# Tuning a nanobody against a cold shock domain

The target is a cold shock domain-containing protein from Actinomycetes, a member of a family known for binding single-stranded nucleic acids.

Target sequence: MTRGIVKFWKAEKGWGAISSAALPPGRDAFGHVSEVVATGYRTLEEGDEVEFDLVEQKQDSFDYVALDIRKL

Starting binder, a 118-residue nanobody numbered sequentially along its chain: QVQLVETGGGLVQAGGSLRLSCATSGFTSGFIYAGWYRQAPGKERELVASISENGYINYADSVKGRFTISRDNAKNTISLEMNSLKPDDTAVYYCNIDLAADYLADNWGQGTQVTVSS

Backbone model:
Amino acid sequence: MTRGIVKFWKAEKGWGAISSAALPPGRDAFGHVSEVVATGYRTLEEGDEVEFDLVEQKQDSFDYVALDIRKL
Amino acid sequence: QVQLVETGGGLVQAGGSLRLSCATSGFTSGFIYAGWYRQAPGKERELVASISENGYINYADSVKGRFTISRDNAKNTISLEMNSLKPDDTAVYYCNIDLAADYLADNWGQGTQVTVSS
């Protein structure tokens, strides 16, 4: 599990970016609402601290994807 | 200049089908996210379907099983295949994209009218 901070979240669209010390400088992970582990509230906000599984996907605009995102 | 042009709208009888296309141009970066939204008179704009660059797809519950979003990266188009149309699907349909280079900018098309008669 990797820890990070939601850099921004587009609630209407259901995606955003997550920053983490585990990523190279200037790189963020792509987060999708379908990956948010819900206990009732399936959205995120800028500044939320989260825990997630980090996966590298080199052919996207983001090189990294956050899976199973849990708000802390 | 980013440009989005929606086509494929029109008048159709209930139970019919339409295919919407969104032609995109005027940018050099890839898409992060693209979607179709709709707005009926007197209602808020709502998400219909979306697709991310890395393949996440989301549908509004009201259209699941009837609508299919697709993306053709070679042609820079985003399409919405709409089957089993209902009068409640009547709305202006808008294409929207988020670009990797400026994902804070909101890029919307002009809209295309879909009217489903009973």
């Amino acid at each position: 599990m990797t820890r990070g901070i939601v850099k921004f979240w587009k609630a209407e669209k259901g995606w955003g970016a997550i920053s983490s010390a585990a990523l190279p400088p200037g790189r963020d992970a792509f987060g999708h609402v379908s990956e948010v582990v819900a206990t009732g509230y399936r959205t995120l906000e800028e500044g939320d601290e989260v825990e997630f599984d980090l996966v590298e996907q080199k052919q996207d605009s983001f090189d990294y994807v956050a899976l199973d995102i849990r708000k802390l | 200049q980013v440009q989005l042009v929606e086509t494929g709208g029109g008048l159709v009888q209930a139970g019919g089908s339409l295919r919407l296309s969104c032609a995109t141009s005027g940018f050099t970066s890839g898409f992060i996210y693209a979607g179709w939204y709709r707005q009926a008179p007197g209602k808020e704009r709502e998400l219909v379907a979306s697709i991310s660059e890395n393949g996440y797809i989301n549908y509004a519950d009201s259209v699941k099983g009837r609508f299919t979003i697709s993306r053709d990266n070679a042609k820079n188009t985003i399409s919405l295949e709409m089957n089993s149309l209902k009068p409640d699907d009547t709305a202006v349909y808008y294409c929207n994209i988020d670009l990797a280079a400026d994902y804070l900018a909101d890029n919307w098309g002009q809209g295309t009218q879909v009217t489903v008669s009973s």

The target's site centers on strands bearing the aromatic residues Phe8, Trp15, Phe30 and His32. Around them lie Lys10 and Lys13, a short helix holding Glu35, and a loop running from Gln57 to Phe62.

Nothing here has been made or measured, so every structure and outcome is a computed prediction. Each round mutates the parent sequence, the best design so far, and is judged against it.

## Round 1: Y33E + E53D + N54D

Together, these mutations give a large predicted loss, with no reliable pose. In the parent, the binder's Tyr33 (CDR1) lies against the target's Lys13, Trp15 and His32. In CDR2, Glu53 hydrogen bonds to the target's Ser61, near Asp60, and Asn54 rests on its Phe30. Burying acids against aromatic rings is probably costly, though no single mutation can be blamed.

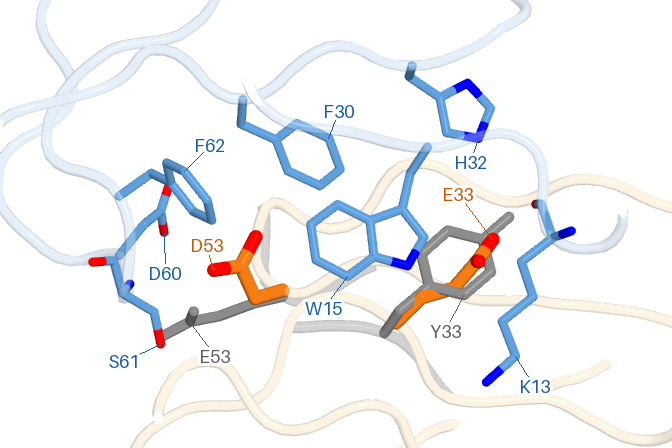
E53D and Y33E overlaid on the parent's pose near the target's Lys13, Trp15 and Ser61, with old side chains gray, new ones orange and target residues blue. In every panel, a dashed line is a polar contact in that particular model; only those that persist from model to model count as bonds in the text.

## Round 2: I32V

Trimming this CDR1 side chain brings a predicted gain. Isoleucine touches the target's Trp15, Phe30, Ser61 and Phe62; valine keeps all three aromatic partners and gives up only the serine. The smaller hydrophobic group may simply fit better among the rings. I32V joins the parent sequence.

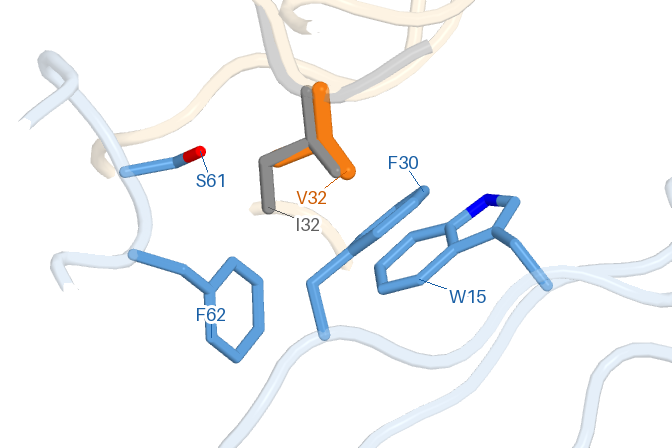
I32V among the target's Trp15, Phe30, Ser61 and Phe62.

## Round 3: Y33H

The model predicts a gain for Y33H, which is carried forward. In the current parent, the binder's Tyr33 only packs against the target's Lys13 and Trp15. Histidine does the same and adds a hydrogen bond to the Lys13 backbone. Elsewhere, the binder's Arg45 forms a salt bridge with the target's Glu12, so the benefit may partly reflect a small shift in seating.

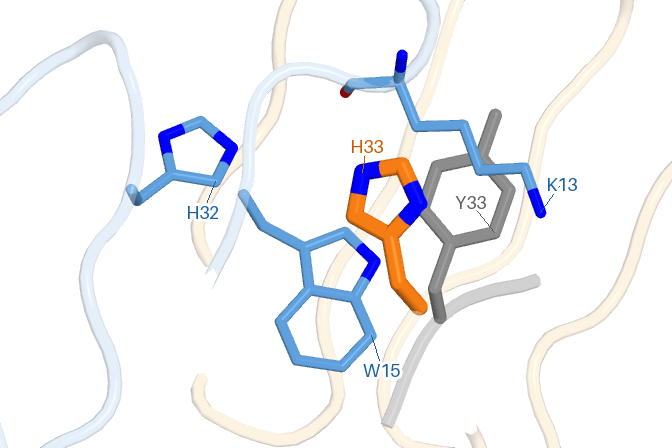
Y33H beside the target's Lys13, Trp15 and His32.

## Round 4: H33V

Valine at the same position leaves the prediction essentially level, and His33 stays. The new side chain drops both the packing and the hydrogen bond with the target's Lys13, settling against Trp15 and Phe30 instead. That bond therefore looks replaceable, and compact size may be what histidine and valine share over tyrosine.

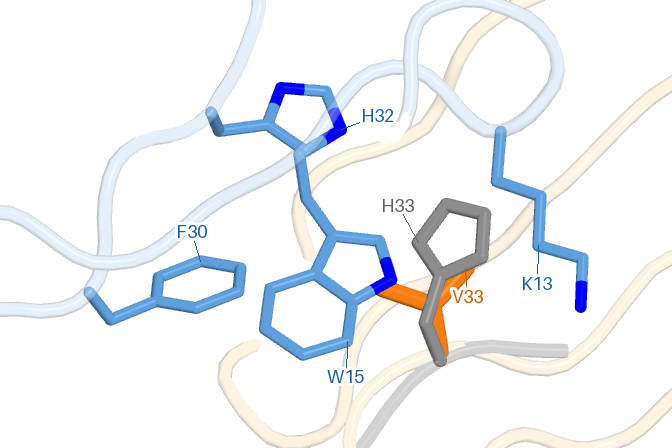
H33V with the target's Lys13, Trp15, Phe30 and His32.

## Round 5: Y56L + N58I + L104V

A large predicted loss follows this trio. The binder's Tyr56, in CDR2, covers the target's Phe30, His32 and Glu35 and hydrogen bonds to the glutamate, whereas leucine reaches only His32. Ile58 adds packing on that same histidine, while Val104 in CDR3 loses leucine's contact with the target's Phe8. Removing the tyrosine is a plausible cause, but it is not isolated here.

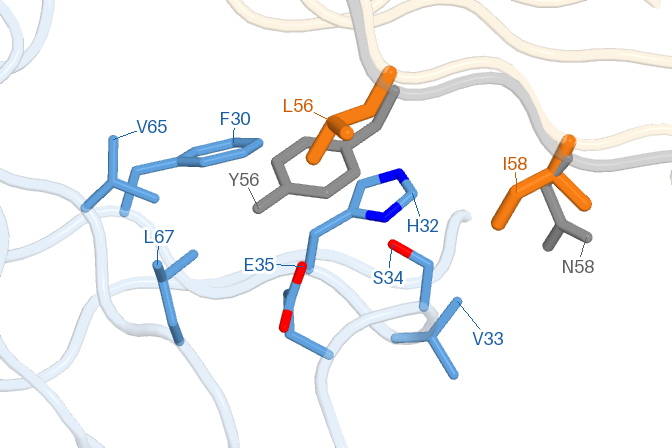
Y56L and N58I near the target's Phe30, His32 and Glu35.

## Round 6: Y56R

On its own, Y56R produces a large predicted loss. Arginine forms a salt bridge with the target's Glu35 and still touches His32, but no longer covers Phe30. Charge pairing apparently cannot replace a ring that both packs on aromatics and presents a hydroxyl to the acid.

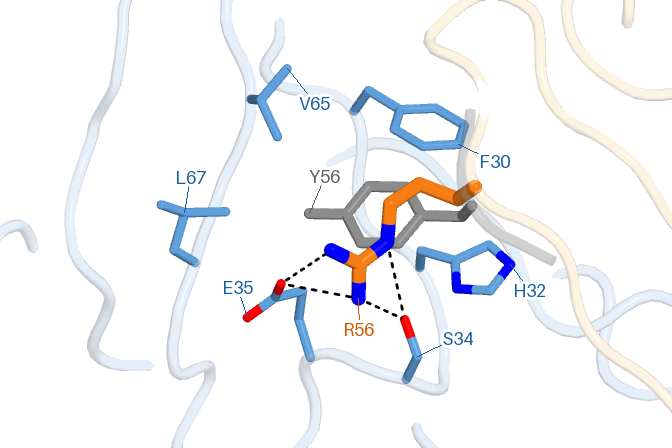
Y56R facing the target's Phe30, His32 and Glu35.

## Round 7: S29H + H33Y + N54F

This combination makes no appreciable difference to the prediction, so the parent stands. The binder's Asn54 hydrogen bonds with the target's Gln57 and Gln59; phenylalanine trades those bonds for broad packing on both glutamines, Phe30, Phe62 and Val65. His29 in CDR1 only grazes the target's Asp60, and Tyr33 gives up the bond to its Lys13. Helpful and harmful effects may be cancelling.

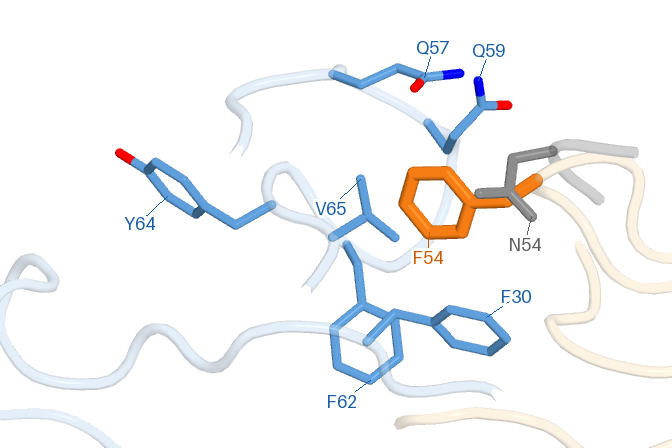
N54F among the target's Phe30, Gln57, Gln59, Phe62 and Val65.

## Round 8: N54R

Arginine here is a predicted loss. It keeps a hydrogen bond to the target's Gln57, adds bonds to the backbone of Gln57 and Phe62, and packs on Phe30, Gln59 and Val65. Meanwhile, the binder's Ser52 slips off Phe30. The longer contact list does not explain the result, although burying a charge in this partly hydrophobic spot could.

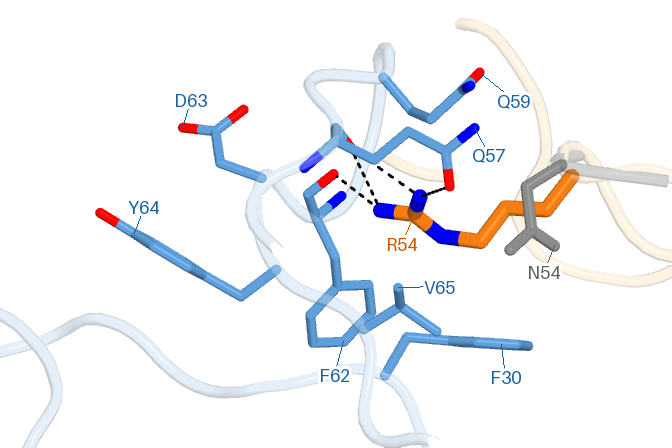
N54R near the target's Phe30, Gln57, Gln59, Phe62 and Val65.

## Round 9: D98P

With D98P, the predicted loss is large and no dependable pose emerges. The binder's Asp98, in CDR3, forms salt bridges with the target's Lys10 and Lys13 and hydrogen bonds to Trp15. Proline can do neither, and its rigid backbone may also distort the loop.

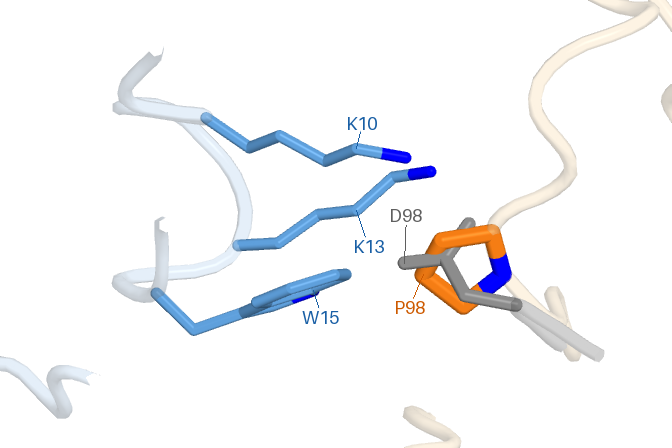
D98P overlaid on the parent's pose by the target's Lys10, Lys13 and Trp15.

## Round 10: V32T + N58E + L104P

These three mutations amount to a large predicted loss, and the model cannot place the binder with confidence. Threonine puts a hydroxyl where the binder's Val32 meets the target's Trp15, Phe30 and Phe62. Glu58 adds charge at the interface's edge, and Pro104 replaces a leucine resting on the target's Phe8. Any of them could contribute.

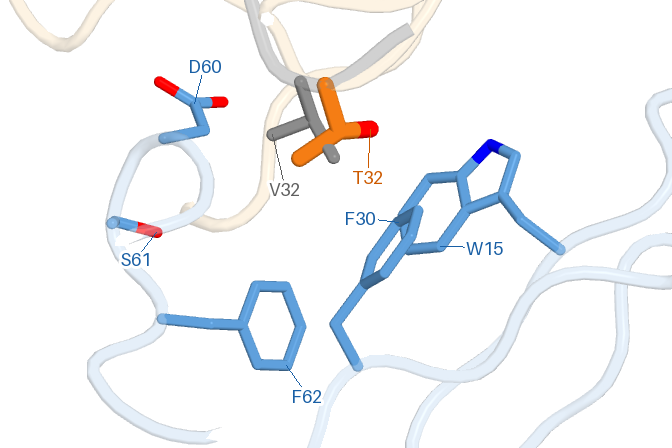
V32T with the target's Trp15, Phe30 and Phe62.

## Round 11: G30A + Y56N + L104F

The outcome for this set is a large predicted loss. The binder's Ala30 gains packing on the target's Asp60, and Phe104 preserves the contact with its Phe8. Asn56 touches the target's His32 and bonds to Ser34, but abandons Phe30 and Glu35. That fits the earlier replacements of Tyr56, though the other mutations may share the blame.

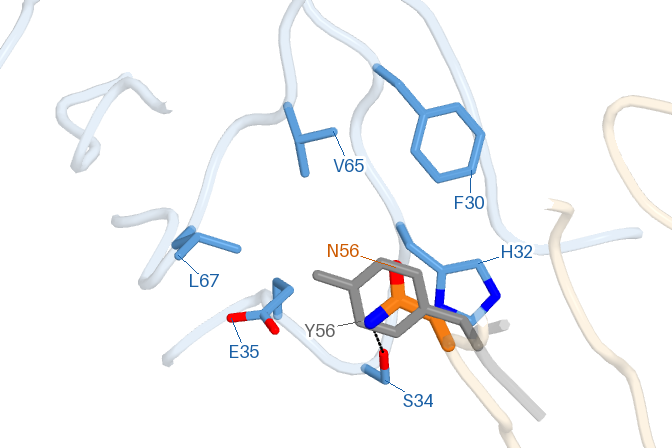
Y56N near the target's Phe30, His32, Ser34 and Glu35.

## Round 12: S29H + S52T + N54F

This trio delivers a predicted gain and becomes the parent sequence. The binder's Phe54 again swaps hydrogen bonds for packing across the target's Phe30, Gln57, Gln59, Phe62 and Val65. Thr52 keeps serine's contact with Phe30, and the His29 backbone bonds to the target's Ser61, where Ser29 had no steady partner. The binder's Glu53 also gains bonds to the backbone of Ser61 and Phe62.

Compared with round 7, this design retains His33 and adds Thr52. Either or both could account for the different result.

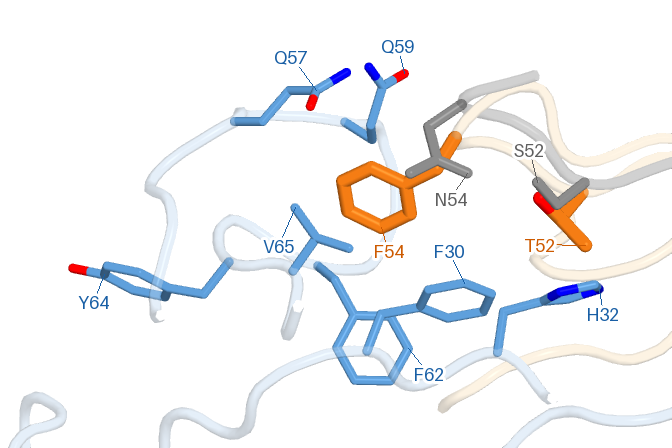
N54F and S52T beside the target's Phe30, Gln57, Gln59, Phe62 and Val65.

## Round 13: H29Y + G30R + F54N

Making these mutations together causes a large predicted loss. The binder's Tyr29 finds no steady contact, and Asn54 touches only the target's Phe30 and Gln59. The binder's Arg30 gains a salt bridge to the target's Asp60, but framework residue Arg71 loses its own, so the new pairing may merely displace an existing one.

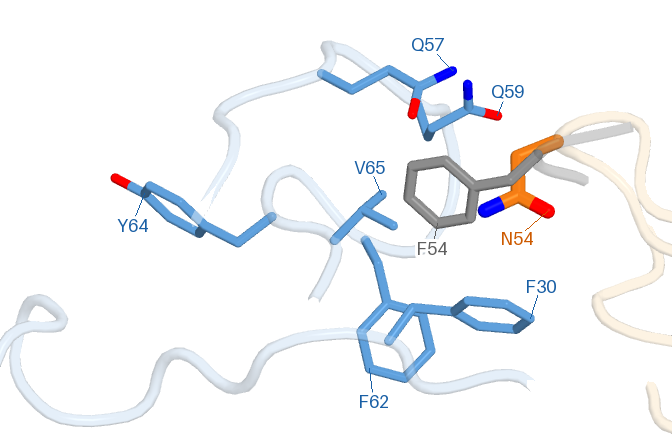
F54N near the target's Phe30, Gln57, Gln59, Phe62 and Val65.

## Round 14: F54N

Reverting this position alone gives a predicted loss. Asparagine holds on to the target's Phe30 and Gln59 but lets go of Gln57, Phe62 and Val65, and the binder's Arg71 again parts from the target's Asp60. This isolates a benefit of Phe54, probably from filling that hollow. The steeper drop in round 13 suggests that its CDR1 mutations add a cost of their own.

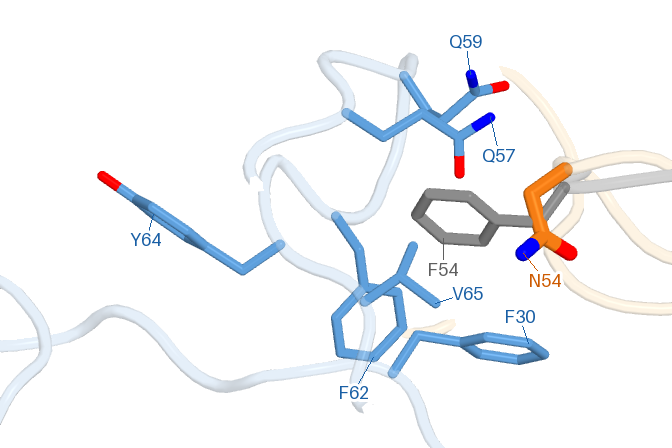
F54N with the target's Phe30, Gln57, Gln59, Phe62 and Val65.

## Round 15: A100G

Removing a single methyl group from CDR3 registers as a predicted loss. The binder's Ala100 packs against the target's Phe62, while glycine only brushes Ser61, and the binder's Glu53 loses a hydrogen bond to that serine. Lost packing and a floppier loop are both plausible causes.

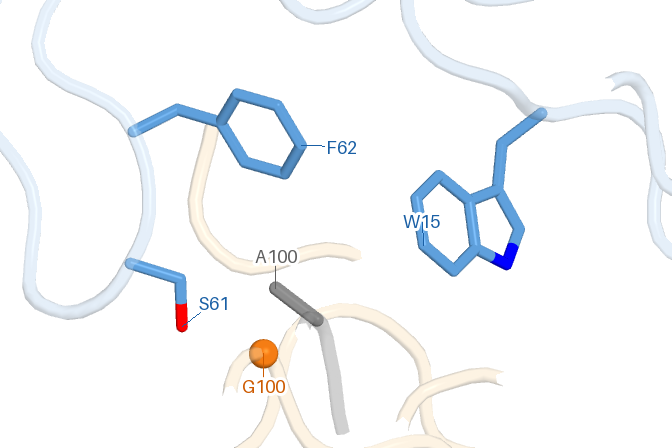
A100G beside the target's Trp15, Ser61 and Phe62.

## Round 16: F31N + F54M + Y56D

Here the model returns a large predicted loss and no trustworthy pose. The binder's Phe31 hardly touches the target, though it could help shape CDR1. Met54 and Asp56 remove two rings that cover the target's Phe30, and the aspartate would sit near its like-charged Glu35. The individual effects cannot be separated.

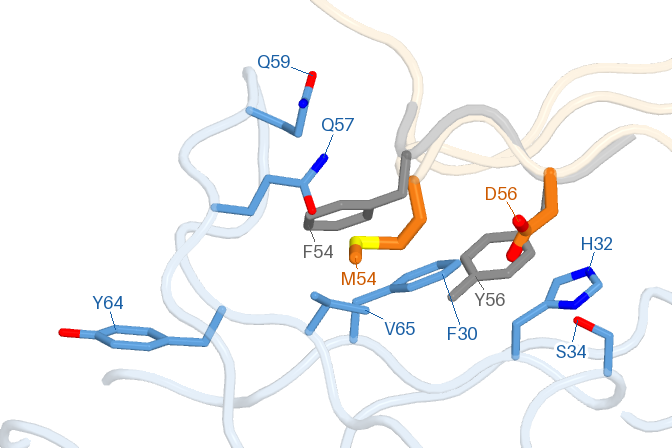
F54M and Y56D overlaid on the parent's pose near the target's Phe30, His32, Gln57 and Val65.

## The final design and what the target wants

The best design comes from round 12 and carries S29H + I32V + Y33H + S52T + N54F. It shows a large predicted gain over the start, with a confidently modelled interface.

Final sequence: QVQLVETGGGLVQAGGSLRLSCATSGFTHGFVHAGWYRQAPGKERELVASITEFGYINYADSVKGRFTISRDNAKNTISLEMNSLKPDDTAVYYCNIDLAADYLADNWGQGTQVTVSS

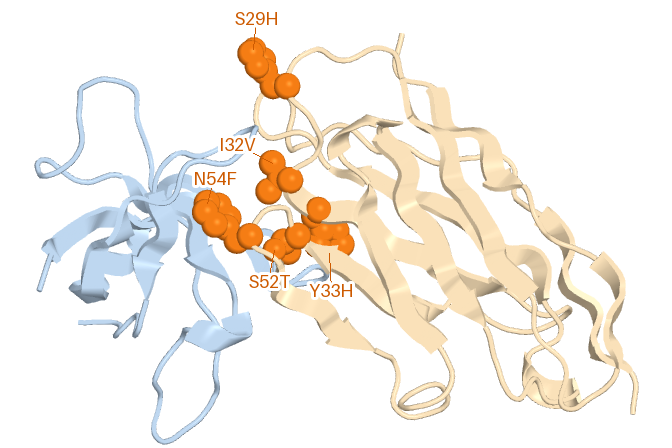
The final complex, target in pale blue and binder in pale orange, with side chains that differ from the start as orange spheres.

The predictions favor covering the target's aromatic face with side chains of well-matched size. On the binder, that means valine at 32, a compact histidine or valine at 33, phenylalanine at 54 and alanine rather than glycine at 100. Tyr56 appears especially important, spanning the target's Phe30 and His32 while bonding to Glu35; every design lacking it shows a large predicted loss.

Polar groups are favored where they have suitable partners. The binder's Asp98 meets the target's Lys10, Lys13 and Trp15, while its Glu53, His29 backbone and Arg71 hold the loop around the target's Asp60 and Ser61. The binder's Tyr103 also packs on the target's Phe8 and Trp15, although no round tests it.

The predictions argue against arginine at binder positions 54 and 56, proline at 98, and clustered acids over the aromatic face. On this surface, an added salt bridge or hydrogen bond does not appear to make up for losing a well-placed ring.